The target is the TrbG/VirB9 family P-type conjugative transfer protein of Xylella fastidiosa.

Target sequence: DYVVSGSARWKPVRVYNDGRKTIIEMPSKMQQSEAPALLVVHKDASLFKDDETQMVNYRVQDARYIVDTIFDKAILVSGVGSSQQKVTITRGN

Starting nanobody, numbered sequentially: EVQLVESGGGLVQPGGSLRLSCAASGYTFSINAMGWYRQAPGKGREFVAAIFSTGVIVYADSVKGRFTISRDNSKNTVYLQMNSLRAEDTAVYYCAAILSDRPGGPYWGQGTQVTVSS

A model of the two together, with the target as the first chain:
Amino acid sequence: DYVVSGSARWKPVRVYNDGRKTIIEMPSKMQQSEAPALLVVHKDASLFKDDETQMVNYRVQDARYIVDTIFDKAILVSGVGSSQQKVTITRGN
Amino acid sequence: EVQLVESGGGLVQPGGSLRLSCAASGYTFSINAMGWYRQAPGKGREFVAAIFSTGVIVYADSVKGRFTISRDNSKNTVYLQMNSLRAEDTAVYYCAAILSDRPGGPYWGQGTQVTVSS
């Protein structure tokens, strides 16, 4: 189960995993110019450290992001400078 | 076959600047993203910055406003301009790359040492 938060028009419509990879399905109407970049956010085992952002292997196919890992939290970022938009994906129980 | 070669590290005083370069070779496919990580002695690798093929840029909070990542696609090279350097920026800096069609990434360079010391 995944929670998707954020207001971008390209917000994912479905997120799931198959036990090895995560699939993020984007709206079919999303334009290539809107396509976000993906970064995984990994929580440190230490209770007092901030989350760590991690580049991960993924590919984009037919409005789907195929991510080569299962993550608890990830961000999708589109745009540059002050016009950047961010969507957060968080895995539930 | 994939090679990432960092350069530009060195010794610099606090408040100083350095520019790191990372040249990428051995690819037969598009580079999706390039970025920088750093590792201080006795610590794990820490994300610094990434630049994606779409032009999206992300920085770690600790370097935002002081470091600038950029790329030259004609040279398959990413740069990290580091300004207002501090002692806590001392680390080995590693270039990283994500390829659009290869599993097993990120791919890493060998690193370049940056030392910020009086």
């Amino acid at each position: 189960d995944y929670v998707v938060s954020g207001s971008a028009r390209w917000k994912p419509v479905r997120v799931y995993n198959d036990g090895r990879k995560t699939i993020i399905e984007m709206p079919s109407k999303m334009q290539q110019s809107e396509a976000p970049a993906l970064l995984v956010v990994h929580k440190d085992a230490s209770l007092f450290k901030d989350d760590e952002t991690q580049m991960v292997n993924y590919r984009v196919q037919d409005a789907r992001y195929i991510v080569d890992t299962i993550f608890d939290k990830a961000i999708l970022v589109s745009g540059v400078g002050s016009s950047q938009q961010k969507v957060t994906i968080t895995r539930g129980n | 076959e994939v090679q990432l070669v960092e350069s530009g590290g060195g010794l610099v005083q606090p408040g100083g600047s350095l520019r790191l370069s990372c040249a990428a070779s051995g690819y037969t496919f598009s580079i999706n993203a390039m970025g920088w990580y750093r590792q201080a002695p006795g610590k794990g690798r820490e994300f610094v910055a990434a630049i994606f093929s779409t032009g999206v840029i992300v920085y770690a909070d600790s370097v935002k406003g002081r470091f600038t990542i950029s790329r030259d696609n004609s040279k398959n090279t990413v740069y990290l301009q580091m300004n207002s350097l501090r002692a806590e920026d001392t680390a080995v800096y590693y270039c990283a790359a994500i390829l659009s069609d290869r599993p097993g990434g990120p791919y890493w360079g060998q690193g370049t040492q940056v030392t910020v010391s009086s």

All structures and effects described here are computed, and none has been confirmed by experiment.

## Variant 1: Phe52Leu

Binder Phe52, in CDR2, packs against target Ala37, Leu39 and Tyr58. Relative to the parent, the best design so far, Phe52Leu is a large predicted loss. No reliable pose emerges. Leucine is also hydrophobic, but probably cannot cover this patch as a broad aromatic ring does.

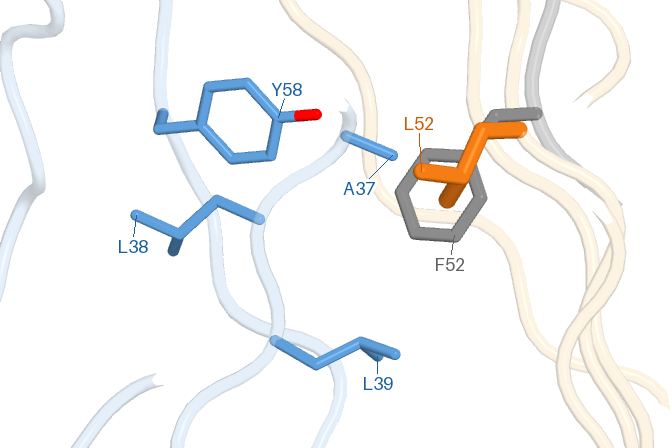
Phe52Leu laid onto the parent's pose near target Ala37, Leu39 and Tyr58, with the old side chain gray, the new one orange and target residues blue. Dashes in these pictures mark polar contacts in a single prediction; some don't hold up in repeat predictions, and the text doesn't count them.

## Variant 2: Val56His + Arg102Leu

Binder Val56 (CDR2) rests on target Ala37, Val77 and Ser78, while Arg102 (CDR3) forms a backbone hydrogen bond with target Asn57. The variant is predicted to bind far worse than the parent. Its placement is uncertain. Histidine may be too polar for the site, or leucine may unsettle CDR3, but the effects cannot be separated.

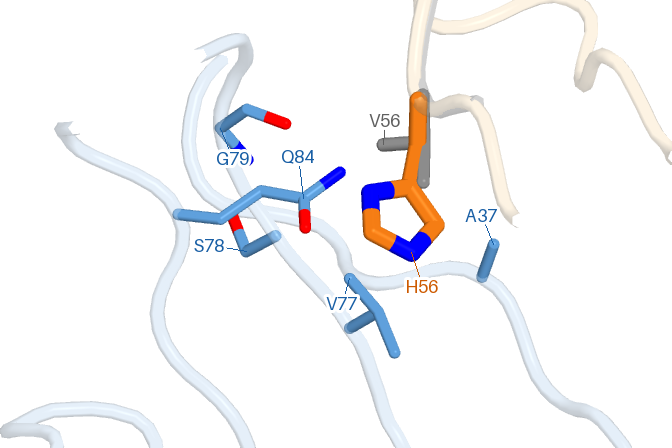
Val56His laid onto the parent's pose near target Ala37, Val77 and Ser78.

## Variant 3: Gly105Pro

Gly105, in the binder's CDR3, only grazes target Asn57. With proline here, the modelled interaction is much weaker than the parent's, and no dependable pose is found. Proline restricts the backbone and may forbid a loop shape that glycine allows.

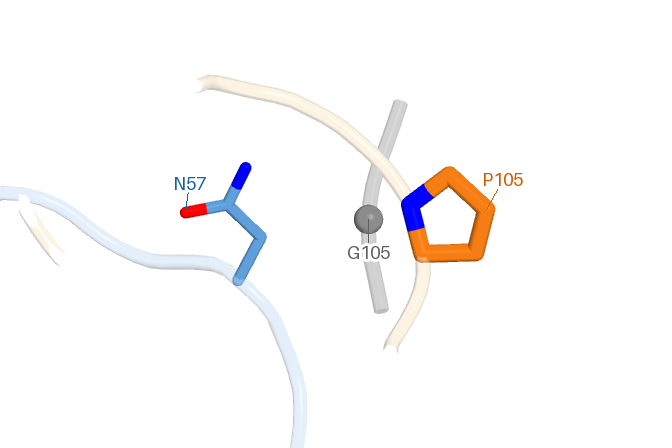
Gly105Pro beside target Asn57.

## Variant 4: Asn32Ser + Pro103Met

Binder Asn32 (CDR1) lightly touches target Tyr58, and Pro103 (CDR3) brushes target Asn57 and Asp68. Computationally, this variant binds very unfavorably compared with the parent. It has no trustworthy pose. Such light contacts explain little, although removing the proline could loosen CDR3.

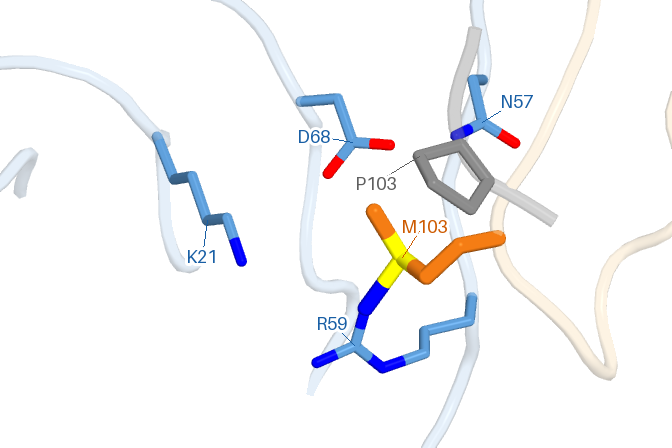
Pro103Met near target Asn57, Arg59 and Asp68.

## Variant 5: Phe29Ser + Val56Ile

Binder Phe29 (CDR1) has no steady target contact, and Val56 lies against target Ala37, Val77 and Ser78. The predicted effect of the pair is strongly favorable, and this variant becomes the parent.

Ser29 likewise makes no steady contact. Ile56 keeps target Ala37 and Val77 and exchanges Ser78 for Pro36. Its extra carbon plausibly fills this nonpolar patch better, but Ser29 could act indirectly through CDR1, so neither substitution can be credited alone.

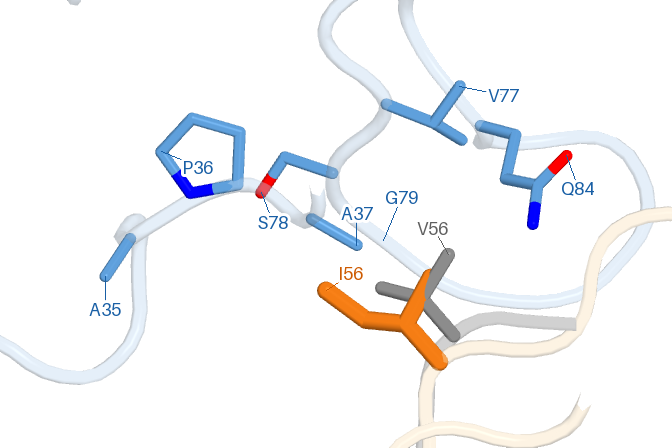
Val56Ile near target Pro36, Ala37, Val77 and Ser78.

## Variant 6: Ala50Gly + Val58Glu

In the binder's CDR2, Ala50 packs against target Met55, and Val58 against target Leu39 and Val77. The predicted affinity of this variant trails the parent's by a wide margin. No convincing pose is obtained. Glycine removes a packing methyl group and glutamate brings charge to a hydrophobic surface; either could be responsible.

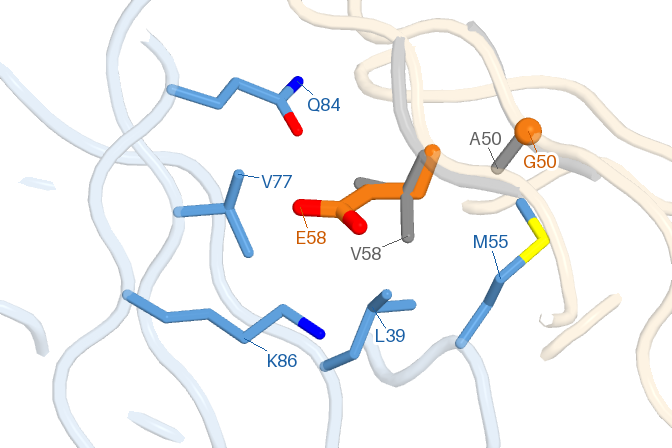
Val58Glu + Ala50Gly laid onto the parent's pose near target Leu39, Met55 and Val77.

## Variant 7: Ala33Gly

Ala33, in the binder's CDR1, makes only glancing contact with target Met55. Ala33Gly is a predicted gain over the parent and is carried forward.

Gly33 still just grazes Met55, and the changes appear elsewhere. Binder Pro103 gains a backbone hydrogen bond with target Asn57 and packs against target Asp68, while binder Phe52 loses its packing on target Tyr58. Removing the methyl group may give the loops room to settle differently.

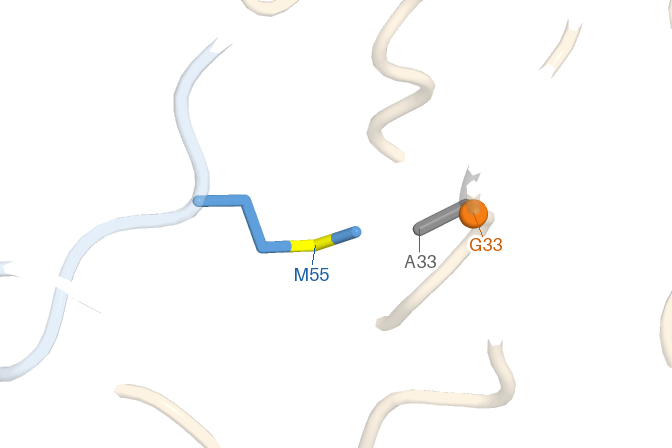
Ala33Gly beside target Met55.

## Variant 8: Leu99Pro + Gly105Tyr

In CDR3, binder Leu99 forms a backbone hydrogen bond with target Asn57, which Gly105 touches lightly. According to the prediction, the variant binds far worse than the parent.

Pro99 keeps the bond, but Tyr105 finds no steady contact. Binder Asn32 switches its hydrogen bond from target Tyr58 to Asn57, and binder Phe47 gains packing on target Leu39. Meanwhile, binder Tyr37 stops packing on target Met55, and Pro103 loses its bond to Asn57. Either substitution could have reshaped CDR3 and shifted the interface.

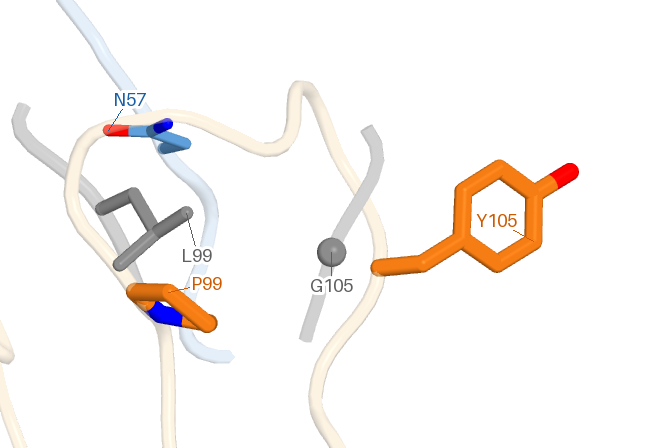
Gly105Tyr + Leu99Pro near target Asn57.

## Variant 9: Gly33Tyr

Binder Gly33 sits at the edge of contact with target Met55. Carrying tyrosine here, the binder forms a much weaker modelled interaction than the parent. No reliable pose results. If even alanine is less suitable than glycine, an aromatic ring probably has no room.

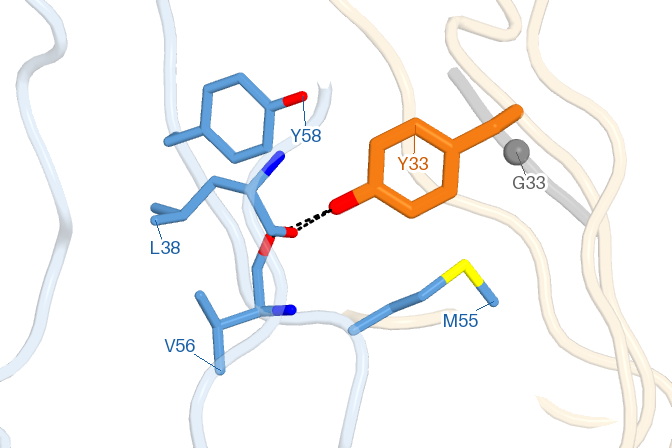
Gly33Tyr near target Leu38, Met55, Val56 and Tyr58.

## Variant 10: Val58Pro

Binder Val58 packs against target Leu39 and Val77. Computationally, the proline variant binds far less favorably than the parent.

Pro58 retains only Leu39. Binder Asn32 also loses its hydrogen bond to target Tyr58, and binder Phe47 its packing on target Thr53. Proline lacks a backbone NH and suits strands poorly, so it may distort this part of the binder.

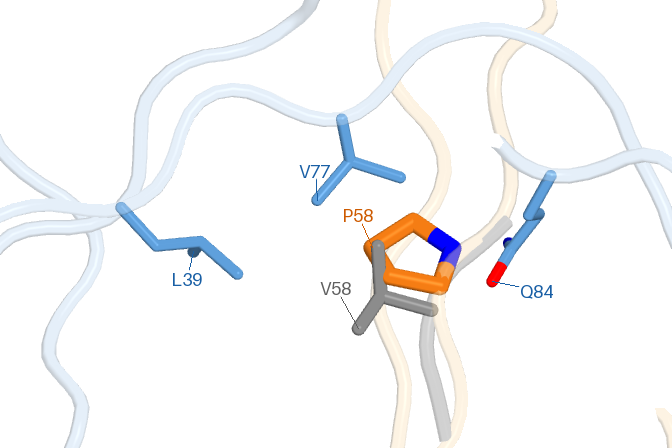
Val58Pro near target Leu39, Val77 and Gln84.

## Variant 11: Ile98Phe

Ile98, in the binder's CDR3, lies along target Met55, Val56 and Asn57. The predicted effect of Ile98Phe is strongly unfavorable.

Phe98 keeps these contacts and reaches target Tyr58, while binder Tyr37 and Phe47 gain packing on target Gln54 and Leu39, respectively. The added contacts do not explain the loss. The ring may strain a site that isoleucine already fills.

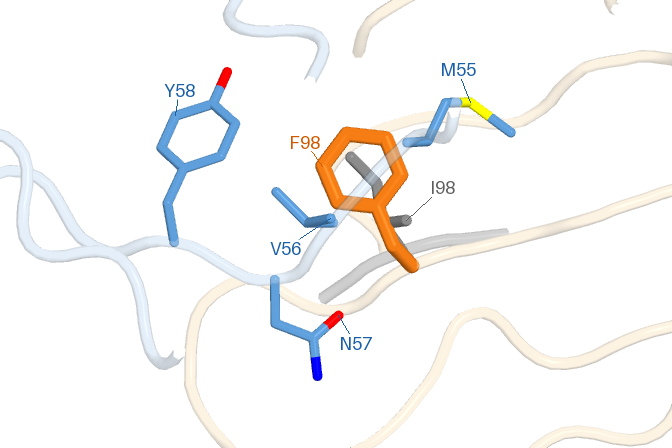
Ile98Phe against target Met55, Val56, Asn57 and Tyr58.

## Variant 12: Pro106Val

Binder Pro106, in CDR3, brushes target Met55. The affinity predicted for Pro106Val trails that of the parent.

Val106 touches Met55 just as lightly. Binder Phe47 gains packing on target Leu39, but binder Tyr37 loses its hydrogen bond to the backbone of target Thr53, and Pro103 its bond to target Asn57. This proline probably helps by holding the loop's shape.

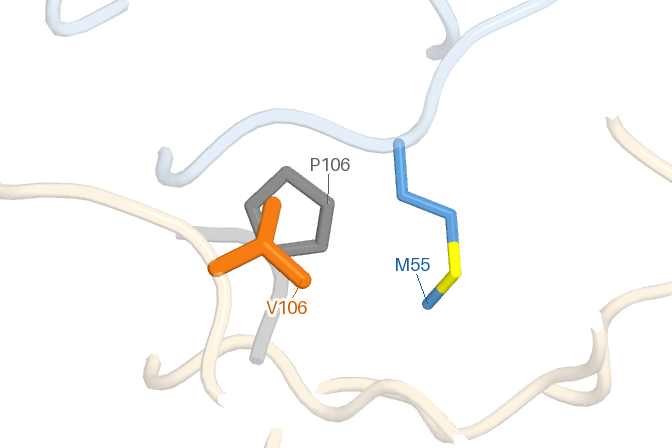
Pro106Val beside target Met55.

## Variant 13: Val58Ala

The branched side chain of binder Val58 spans target Leu39 and Val77. Val58Ala is a predicted loss relative to the parent. Ala58 hardly reaches Leu39 and no longer meets Val77, so a methyl group appears too short for this patch. The milder loss than with proline fits a side chain that gives up packing but leaves the backbone intact.

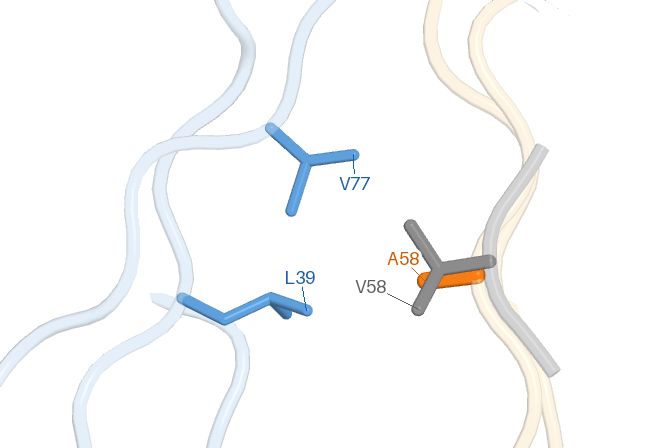
Val58Ala near target Leu39 and Val77.

## Variant 14: Gly33Ala + Ile98Leu

Binder Gly33 grazes target Met55, and Ile98 packs along target Met55, Val56 and Asn57. This variant is predicted to bind worse than the parent.

Both new residues keep the old contacts, and binder Phe47 gains target Leu39. However, binder Asn32 and Pro103 lose their hydrogen bonds to target Tyr58 and Asn57, respectively. Restoring alanine reverses the substitution in variant 7 and could account for the loss, so the effect of Leu98 remains unknown.

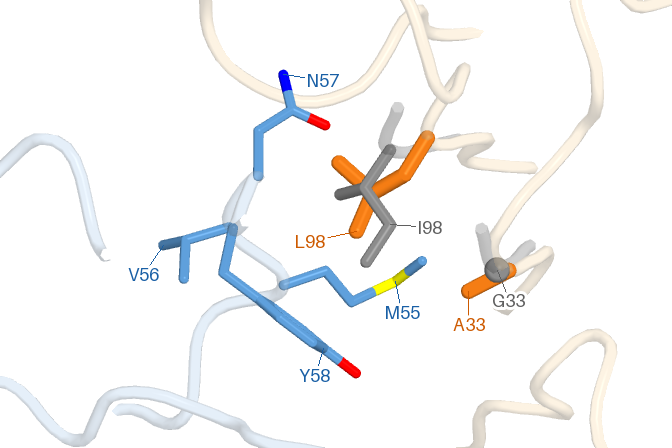
Ile98Leu + Gly33Ala near target Met55, Val56, Asn57 and Tyr58.

## Variant 15: Gly33Phe

Binder Gly33 has only its faint contact with target Met55. With phenylalanine here, the modelled interaction is much weaker than the parent's, and the pose is unresolved. Since the ring fares poorly with or without tyrosine's hydroxyl, bulk is the likely obstacle.

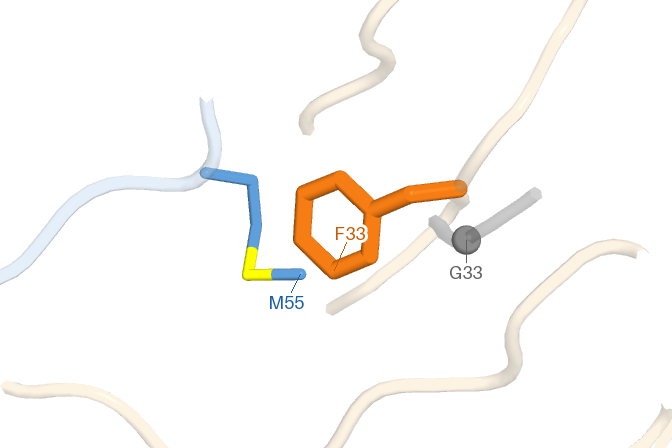
Gly33Phe beside target Met55.

## Variant 16: Asn32Glu

Binder Asn32 hydrogen-bonds to target Tyr58. Computationally, Asn32Glu binds very unfavorably compared with the parent.

Glu32 keeps that bond and binder Phe47 gains packing on target Leu39, but binder Pro103 loses its bond to target Asn57. These changes hardly explain so large a loss. The longer, charged side chain may be costly to accommodate at the interface.

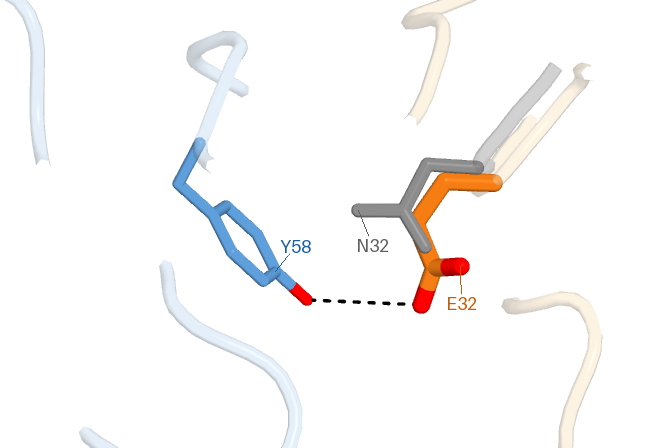
Asn32Glu beside target Tyr58.

## What the target favors

The best design is variant 7, carrying Phe29Ser + Ala33Gly + Val56Ile. It has a confidently modelled interface and is predicted to bind far better than the starting nanobody.

Final sequence: EVQLVESGGGLVQPGGSLRLSCAASGYTSSINGMGWYRQAPGKGREFVAAIFSTGIIVYADSVKGRFTISRDNSKNTVYLQMNSLRAEDTAVYYCAAILSDRPGGPYWGQGTQVTVSS

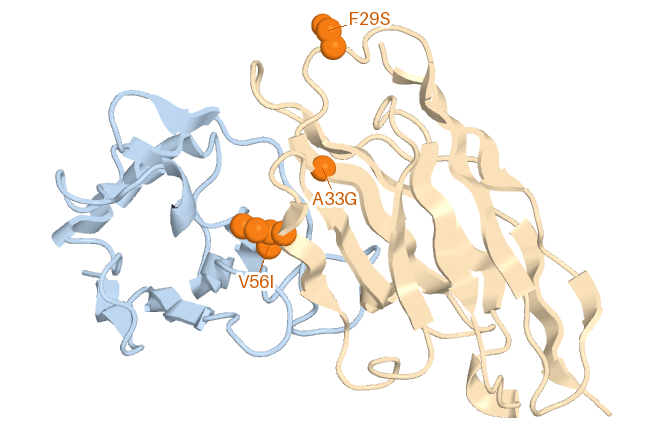
The final complex, with the target pale blue, the binder pale orange and the side chains that differ from the start as orange spheres.

The predictions favor well-fitted hydrophobic side chains in CDR2. The binder's aromatic Phe52 covers target Ala37 and Leu39, and its branched Val58 covers target Leu39 and Val77. Binder Ile56 meets target Pro36, Ala37 and Val77, although its benefit is seen only together with Ser29.

Target Met55 to Tyr58 forms the other center of the interface. Binder Tyr37, Ala50 and Ile98 pack around Met55, with isoleucine preferred to phenylalanine at 98. Binder Leu99, Arg102, Pro103 and Gly104 make backbone hydrogen bonds with target Asn57, and the neutral Asn32 bonds to target Tyr58. Binder framework residues Arg45, Glu46, Phe47 and Trp108 add contacts along the target loop from Leu47 to Thr53, including a salt bridge from Glu46 to target Lys49, but no variant tests them.

The predictions also favor binder residues that seem to provide room or loop shape: glycine at 33, glycine over proline at 105, and proline over valine at 106. They disfavor aromatic rings at 33 and 98, leucine at 52, alanine or proline at 58, and glutamate at 32. Extra contacts alone do not improve predicted binding, and an edit that disturbs the CDR3 hydrogen bonds to target Asn57 is best avoided.